A binder at this site had to cover a patch of leucine, methionine and alanine on the target's helices while accommodating the acidic side chains and arginines around it. The target was a BRCT domain-containing protein from unclassified Demequina, possibly a single domain of it. All structures and outcomes here were predicted by computation, and none was measured in an assay.

Target sequence: APVDDVAGADEYLDLLDRVLLDRKISVPERRALDGMATTLGLGAADVARLNRHYMLGVVDATCADDQLTHEERALVIQLAGLLDLADLEVEGLLAAAQARVATVVEGVELKPGDLVVFTGFPEARKAQLREVAEARGLVVWPAVKRGVAAVIAQDPGSGSGKARKAREYGIPVVGDGLLAG

Starting minibinder, 67 residues: SSSEEESEEFRRIFDLLKRKAREAVKSGDKEKVRDAIETIPLVPYIFPDTSGYEEFYNFLEELLKSQ

The two are predicted to dock like this:
């Protein structure tokens, strides 16, 4: 989802991400976030929207192309609680992410001749994936362009340039589980 | 993230806060100046390995003098 174009939104989200590294918000950290929002002119509605945007990113990264583990679900619930998301709102985010994962897996069919792009993998892993893809008749292409059937990412929720461009073109961004077998 | 990414993150946040604080001083918005004075010292505690605390405190002194 697009980031709000309110000035300072990216900086707020960066601070928030740093604060949440230990999955806790100390009193000084809470005051820093609140003070930063005030200094930047972010109202309560802006903050709520940015916190939700942050959580969407967490959920997308956690739910990539796999079902949530118990531990992953607990993390999402913990973080959402720190950001004051209501329980129903959290359940909605998780349900939507799981439905999106199921839909992506079911809706992405790769046929011989289809172009695929890899992003975010170490070189050795990419070489392995290339062999698997070519064995299935797929064509590994170096850049995202219209007509690419899928972008296969180590982290489908990343903001990598290839993943971002894929989303712009409506190209599915999926994990390497699609090539499993 | 890397130590270099954290330093760049800190600098971006600090530079933005400095700009906003200076804008508040210029406009005479005492509430926003007070908010900046209370917020700016908290940022280094979030980035404890970041060099530049002296620059940070020098700016805070500059801001307090503008009051």
């Amino acid at each position: 989802a697009p980031v709000d174009d309110v000035a300072g939104a990216d900086e707020y989200l960066d601070l928030l991400d740093r604060v949440l590294l230990d999955r806790k918000i100390s009193v000084p950290e809470r005051r820093a976030l609140d003070g930063m929002a005030t200094t930047l002119g972010l109202g309560a509605a802006d903050v709520a929207r940015l916190n939700r945007h942050y959580m969407l990113g967490v959920v997308d990264a956690t739910c990539a192309d796999d079902q949530l583990t118990h531990e992953e679900r607990a993390l999402v619930i913990q973080l959402a609680g720190l950001l004051d998301l209501a329980d129903l709102e959290v359940e909605g985010l998780l349900a939507a992410a799981q439905a999106r994962v199921a839909t992506v897996v079911e809706g992405v069919e790769l046929k011989p001749g289809d172009l695929v792009v890899f992003t975010g993998f170490p070189e050795a892993r990419k070489a392995q994936l290339r062999e698997v893809a070519e064995a299935r008749g797929l064509v590994v292409w170096p850049a995202v362009k219209r007509g690419v059937a899928a972008v296969i990412a180590q982290d489908p929720g990343s903001g990598s340039g290839k993943a971002r461009k894929a989303r712009e073109y409506g190209i599915p961004v999926v994990g390497d589980g699609l090539l499993a077998g | 993230s890397s130590s270099e990414e954290e330093s760049e993150e800190f600098r971006r946040i600090f530079d933005l806060l400095k700009r906003k604080a200076r804008e508040a001083v210029k406009s005479g918005d005492k509430e926003k100046v007070r908010d900046a004075i209370e917020t700016i010292p908290l940022v280094p505690y979030i980035f404890p390995d970041t060099s530049g605390y002296e620059e940070f405190y020098n700016f805070l002194e500059e801001l307090l003098k503008s009051q």

On the binder's first helix, Ile13, Leu16, Leu17 and Lys20 covered target Glu11, Leu15, Met36, Thr39 and Leu40, while binder Glu6 and Arg12 formed salt bridges with target Arg18 and Asp14, respectively. The second helix contributed Asp35, Thr39, Leu42 and Ile46, and the following loop added Phe47.

In trial 1, due to L42F, the predicted interaction was undermined. Binder Leu42 had rested against target Arg31 and Ala32, and the variant could not be placed on the target with confidence. A rigid ring may have fitted that surface less well than branched leucine.

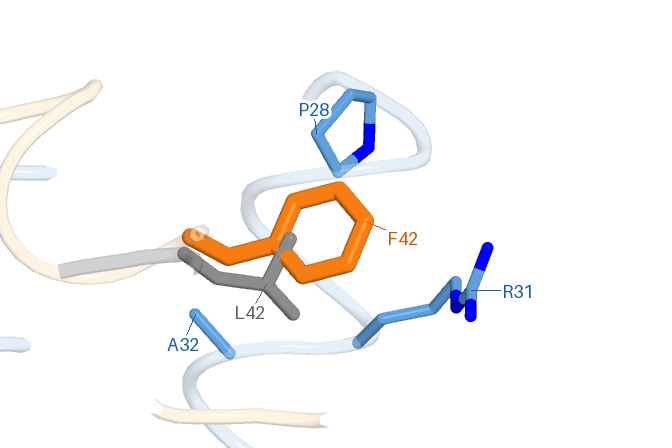
L42F laid onto the earlier pose, with the old side chain gray, the new one orange, and target Pro28, Arg31 and Ala32 blue. Here and below, any dashes link polar atoms that lie close in one sampled model; the description keeps to bonds found in a majority of the models.

Calculations for trial 2 indicated that E6K+L42F disfavored complex formation. Besides repeating the phenylalanine near target Arg31 and Ala32, it turned the acidic partner of target Arg18 into a positive residue. Repulsion was plausible, but no reliable pose emerged, and L42F had already been unfavorable alone.

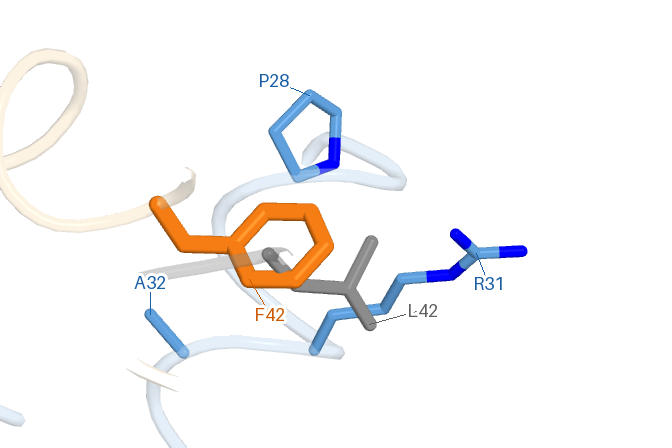
L42F beside target Pro28, Arg31 and Ala32.

Trial 3, T39F, seemed to hurt modelled binding. Binder Thr39 had lain against target Gly35 and Met36. Glycine lets a neighboring helix approach closely, so there may have been little room for a phenyl ring, although the variant's placement was too uncertain to show this.

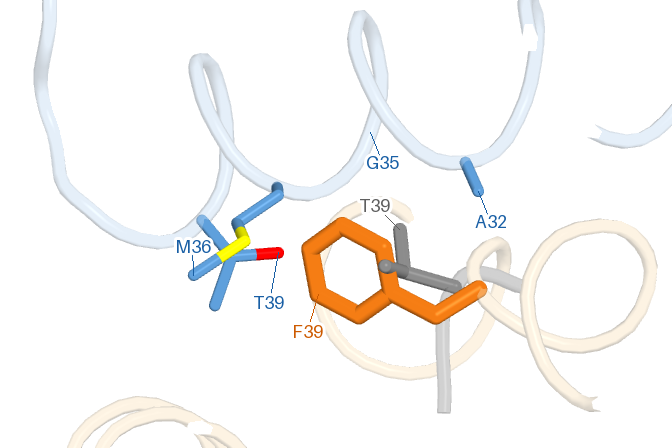
T39F laid onto the earlier pose, with target Ala32, Gly35, Met36 and Thr39.

In trial 4, R12Y+A36F weakened predicted binding. Tyrosine could not reproduce the salt bridge from binder Arg12 to target Asp14, and phenylalanine added bulk where binder Ala36 had only grazed target Thr39. The complex was left poorly defined, and either change could have been responsible.

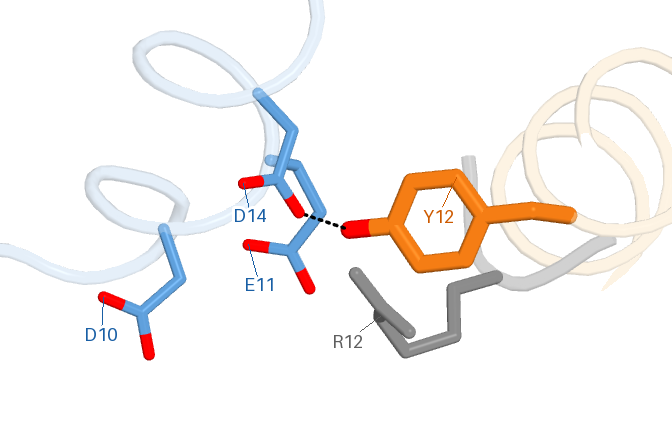
R12Y beside target Asp10, Glu11 and Asp14.

With A36T+L42W in trial 5, the computed interaction was weakened. Both side chains grew, one next to target Thr39 and the other against target Arg31 and Ala32, and no dependable pose resulted. This agreed with rings being unsuitable at binder position 42, though the tryptophan was not tested alone.

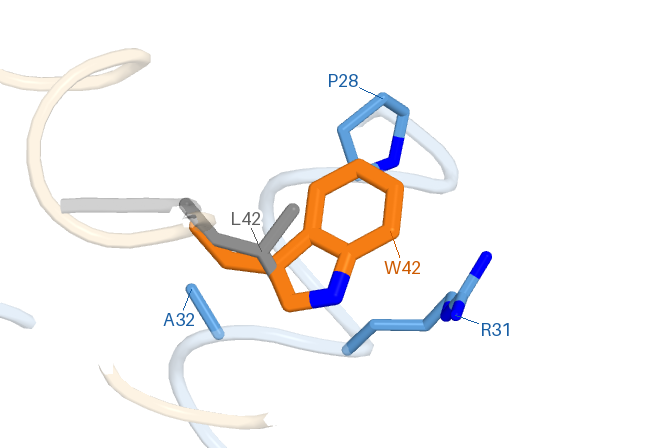
L42W laid onto the earlier pose, with target Pro28, Arg31 and Ala32.

Calculations for trial 6 indicated that L17W+F47L disfavored the complex. Binder Leu17 had touched target Thr39, and binder Phe47 had leaned on target Arg18. Crowding at the first site or loss of the ring at the second could have mattered, but the uncertain structure could not distinguish them. The starting design remained the running best.

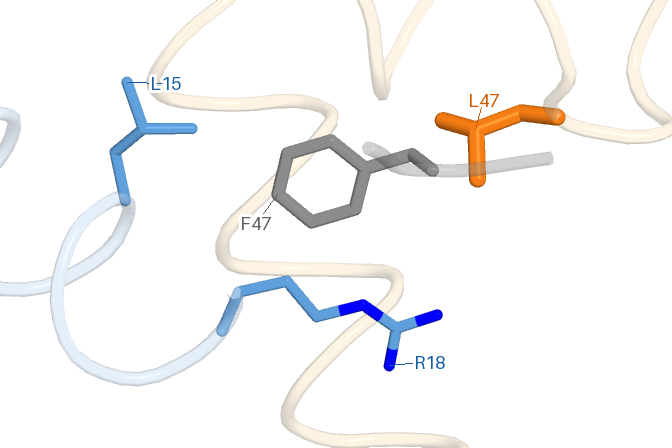
F47L laid onto the earlier pose, with target Leu15 and Arg18.

Trial 7, E9Q+Y45G, appeared to help predicted binding. Glu9, on the binder's first helix, had held a negative charge close to target Asp14, whereas neutral Gln9 packed against that residue. Position 45 on the second helix made no lasting contact before or after. Binder Glu6 lost its packing against target Arg18 but kept the salt bridge. Relief of charge repulsion was the likeliest explanation, although neither change was isolated. Both were carried forward.

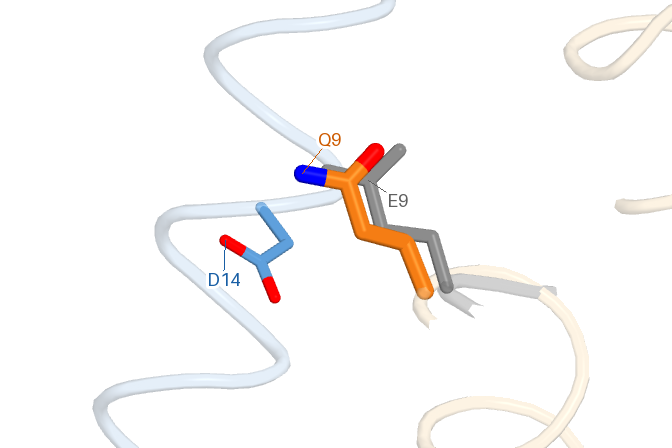
E9Q beside target Asp14.

In trial 8, L42Q greatly weakened modelled binding relative to the new running best. Leucine had offered a nonpolar surface to target Arg31 and Ala32, and the glutamine variant found no convincing pose. An amide is costly to remove from water unless it gains hydrogen bonds, which this patch may not have supplied.

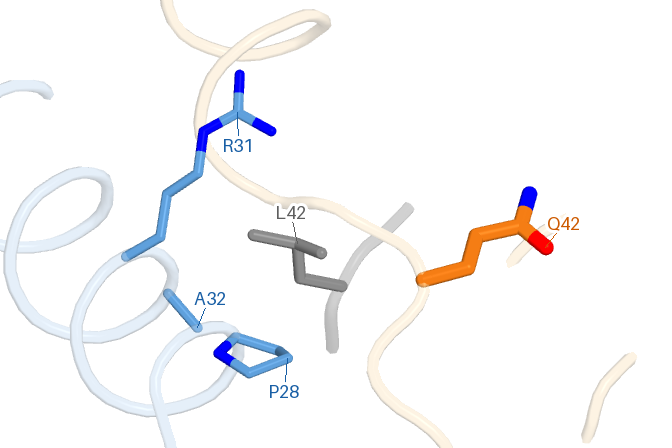
L42Q beside target Pro28, Arg31 and Ala32.

Due to E6M in trial 9, the predicted interaction was severely undermined. Methionine removed the charge with which binder Glu6 had paired with target Arg18, and the binder's placement became uncertain. This single change suggested that the salt bridge mattered and that a flexible nonpolar chain was no substitute.

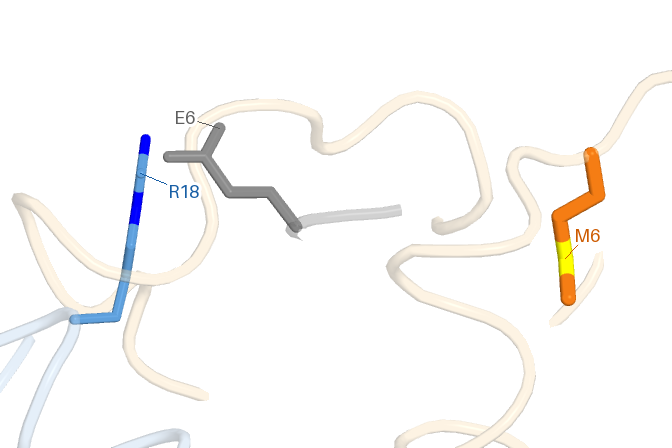
E6M laid onto the earlier pose, with target Arg18.

Calculations for trial 10 indicated that L16F strongly disfavored complex formation. In the running best, binder Leu16 sat among target Gly8, Glu11 and Leu40. The larger, flat ring may not have fitted between them, though there was no trustworthy pose to confirm it.

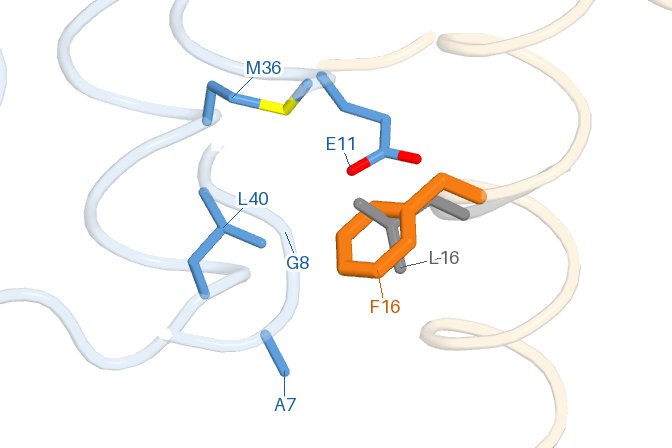
L16F among target Ala7, Gly8, Glu11, Met36 and Leu40.

Trial 11, L16M+E38D, seemed to hurt predicted binding badly and left the pose unresolved. Binder Glu38, on the second helix, had made no persistent contact, so suspicion fell on the loss of leucine against target Gly8, Glu11 and Leu40. Together with L16F, this hinted that leucine's branched shape counted beyond its hydrophobicity. Aspartate is a poorer helix former than glutamate, however, and could have contributed.

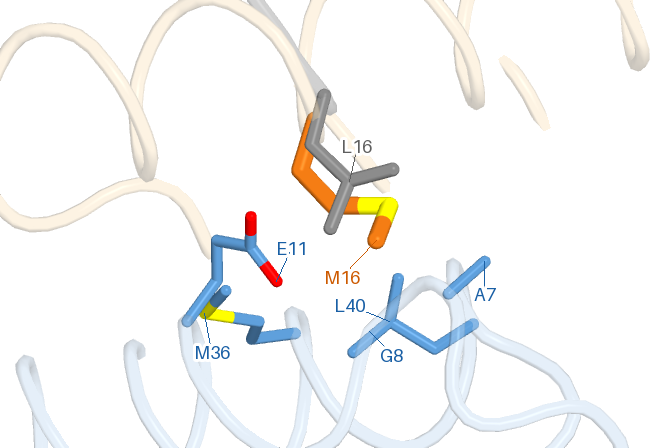
L16M laid onto the earlier pose, with target Ala7, Gly8, Glu11, Met36 and Leu40.

In trial 12, K30L+D35A+F47W improved predicted binding. On the binder's second helix, Asp35 had touched target Thr38, and Ala35 met both Thr38 and Gly35 of the target. Binder position 30 stayed out of steady contact, and Trp47 did not hold the contacts that Phe47 had made with target Leu15 and Arg18.

Elsewhere, binder Glu31 gained packing against target Thr38, binder Ala36 a backbone hydrogen bond to target Thr39, and binder Thr39 packing against target Met36. Binder Ile46 lost contact with target Glu29. A small, uncharged, helix-favoring alanine may have let the helices settle closer, but no single change could be credited. All three entered the running best.

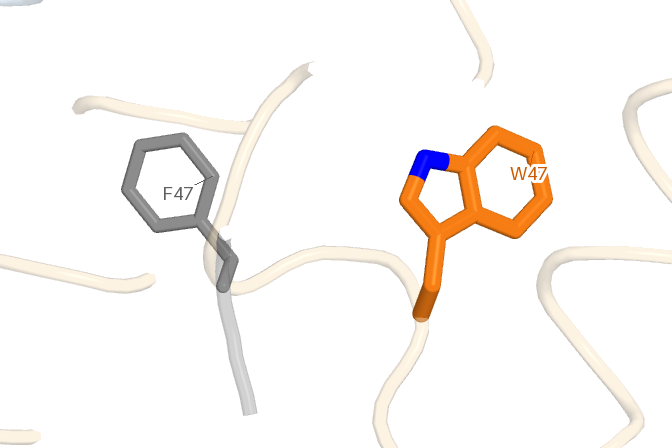
F47W with the old binder laid onto the new pose and no target residue near enough to draw.

Due to S2L in trial 13, the modelled interaction was reinforced. Ser2, in the binder's N-terminal loop, had made no stable contact, and Leu2 only brushed target Arg18. Binder Lys20 gained contact with target Thr39, and binder Ile46 regained target Glu29. The leucine's own light touch did not readily explain the gain. The change was carried forward.

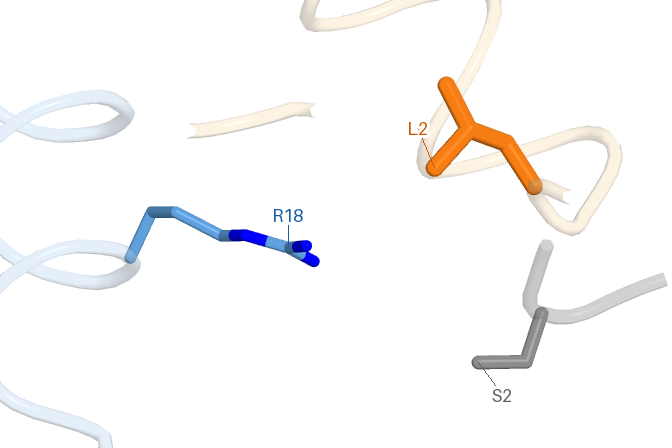
S2L near target Arg18, with the old binder laid onto the new pose.

Calculations for trial 14 indicated that E31R+T39A+L42Q strongly disfavored the complex. The changes reversed a charge beside target Thr38, trimmed the threonine lying on target Ala32, Gly35 and Met36, and put an amide by target Arg31 and Ala32. No reliable pose emerged. Since L42Q alone had been very costly earlier, little could be concluded about the other two.

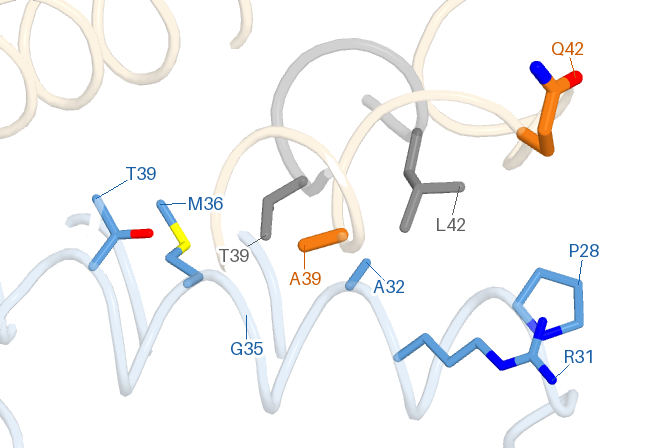
T39A+L42Q with target Pro28, Arg31, Ala32, Gly35, Met36 and Thr39.

Trial 15, S7Y+E31R+L42Q, appeared to hurt computed binding greatly. Binder position 7 had no steady contact in either form, and Arg31 touched target Thr38 as Glu31 had. Binder Gln42 kept target Ala32 but lost target Arg31. Binder Leu17 and Thr39 also came away from target Met36, and binder Arg12 lost its packing against target Glu11, suggesting that both helices had loosened.

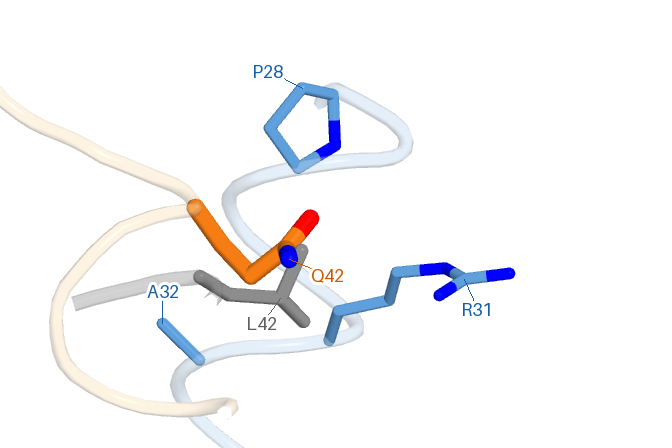
L42Q with target Pro28, Arg31 and Ala32.

In trial 16, L42Q alone sharply weakened predicted binding. Where leucine had packed against target Arg31 and Ala32, glutamine merely skimmed target Pro28 and Ala32. This change was therefore enough for a large loss in the same background as trials 14 and 15, probably through the loss of nonpolar packing.

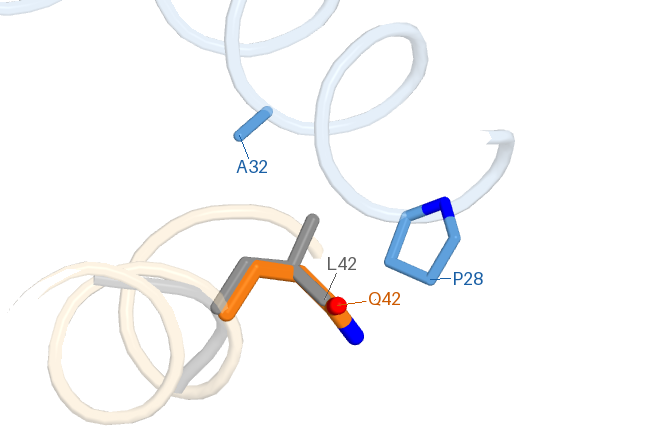
L42Q near target Pro28 and Ala32, with the old binder laid onto the new pose.

With V25A+L42Q in trial 17, the predicted interaction was heavily undermined. Position 25 on the binder's first helix made no regular contact before or after, and Gln42 traded leucine's packing for a faint touch on target Pro28. Packing was also lost between binder Arg12 and target Glu11, binder Leu17 and target Met36, and binder Thr39 and target Gly35. The glutamine was again the likely cause.

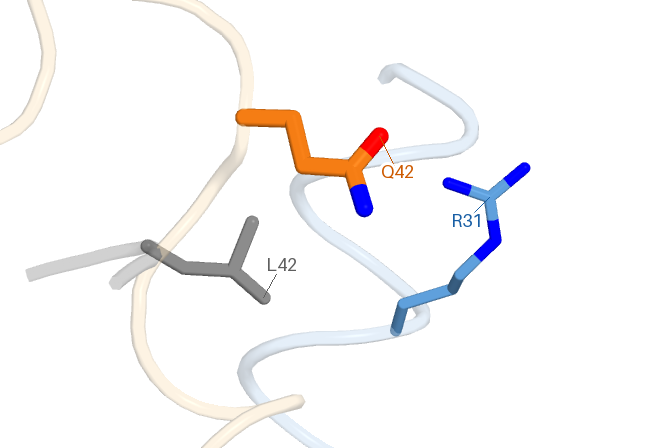
L42Q near target Arg31, with the old binder laid onto the new pose.

The best design overall came from trial 13 and carried S2L+E9Q+K30L+D35A+Y45G+F47W. It was predicted to bind far better than the start, with a confidently modelled interface.

Final sequence: SLSEEESEQFRRIFDLLKRKAREAVKSGDLEKVRAAIETIPLVPGIWPDTSGYEEFYNFLEELLKSQ

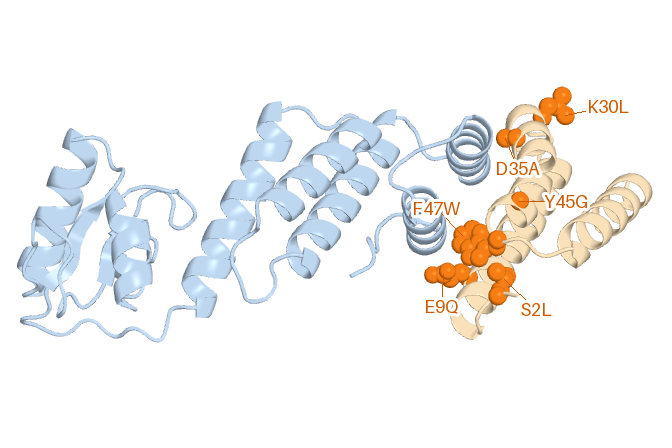
The whole final complex, with the target pale blue, the binder pale orange and the side chains that differ from the start as orange spheres.

The predictions favored an aliphatic core on the binder. Ile13, Leu16 and Leu17 covered target Leu15, Met36 and Leu40, with binder Lys20 alongside on target Thr39 and Leu40. Binder Leu42 lay against target Arg31 and Ala32, and binder Ile46 met target Leu15, Arg18 and Glu29, with a backbone hydrogen bond to Arg18. Facing the target helix from Ala32 to Thr39, the favored binder residues were small: Ala35, Ala36 and Thr39.

Around that core, the predictions favored complementary charges, with binder Glu6 paired to target Arg18, binder Arg12 to target Glu11 and Asp14, and a neutral residue at binder position 9. Binder Trp47 lay against target Asp14, Leu15 and Arg18 in the final model, but had no steady contact when introduced, so its role remained uncertain.

The changes most clearly disfavored, each tested alone, were glutamine or phenylalanine at binder position 42, phenylalanine at 16 or 39, and methionine in place of Glu6. The case against an acid at 9 or 35, more bulk at 17 or 36, and replacing Arg12 was weaker, because it rested only on combined changes.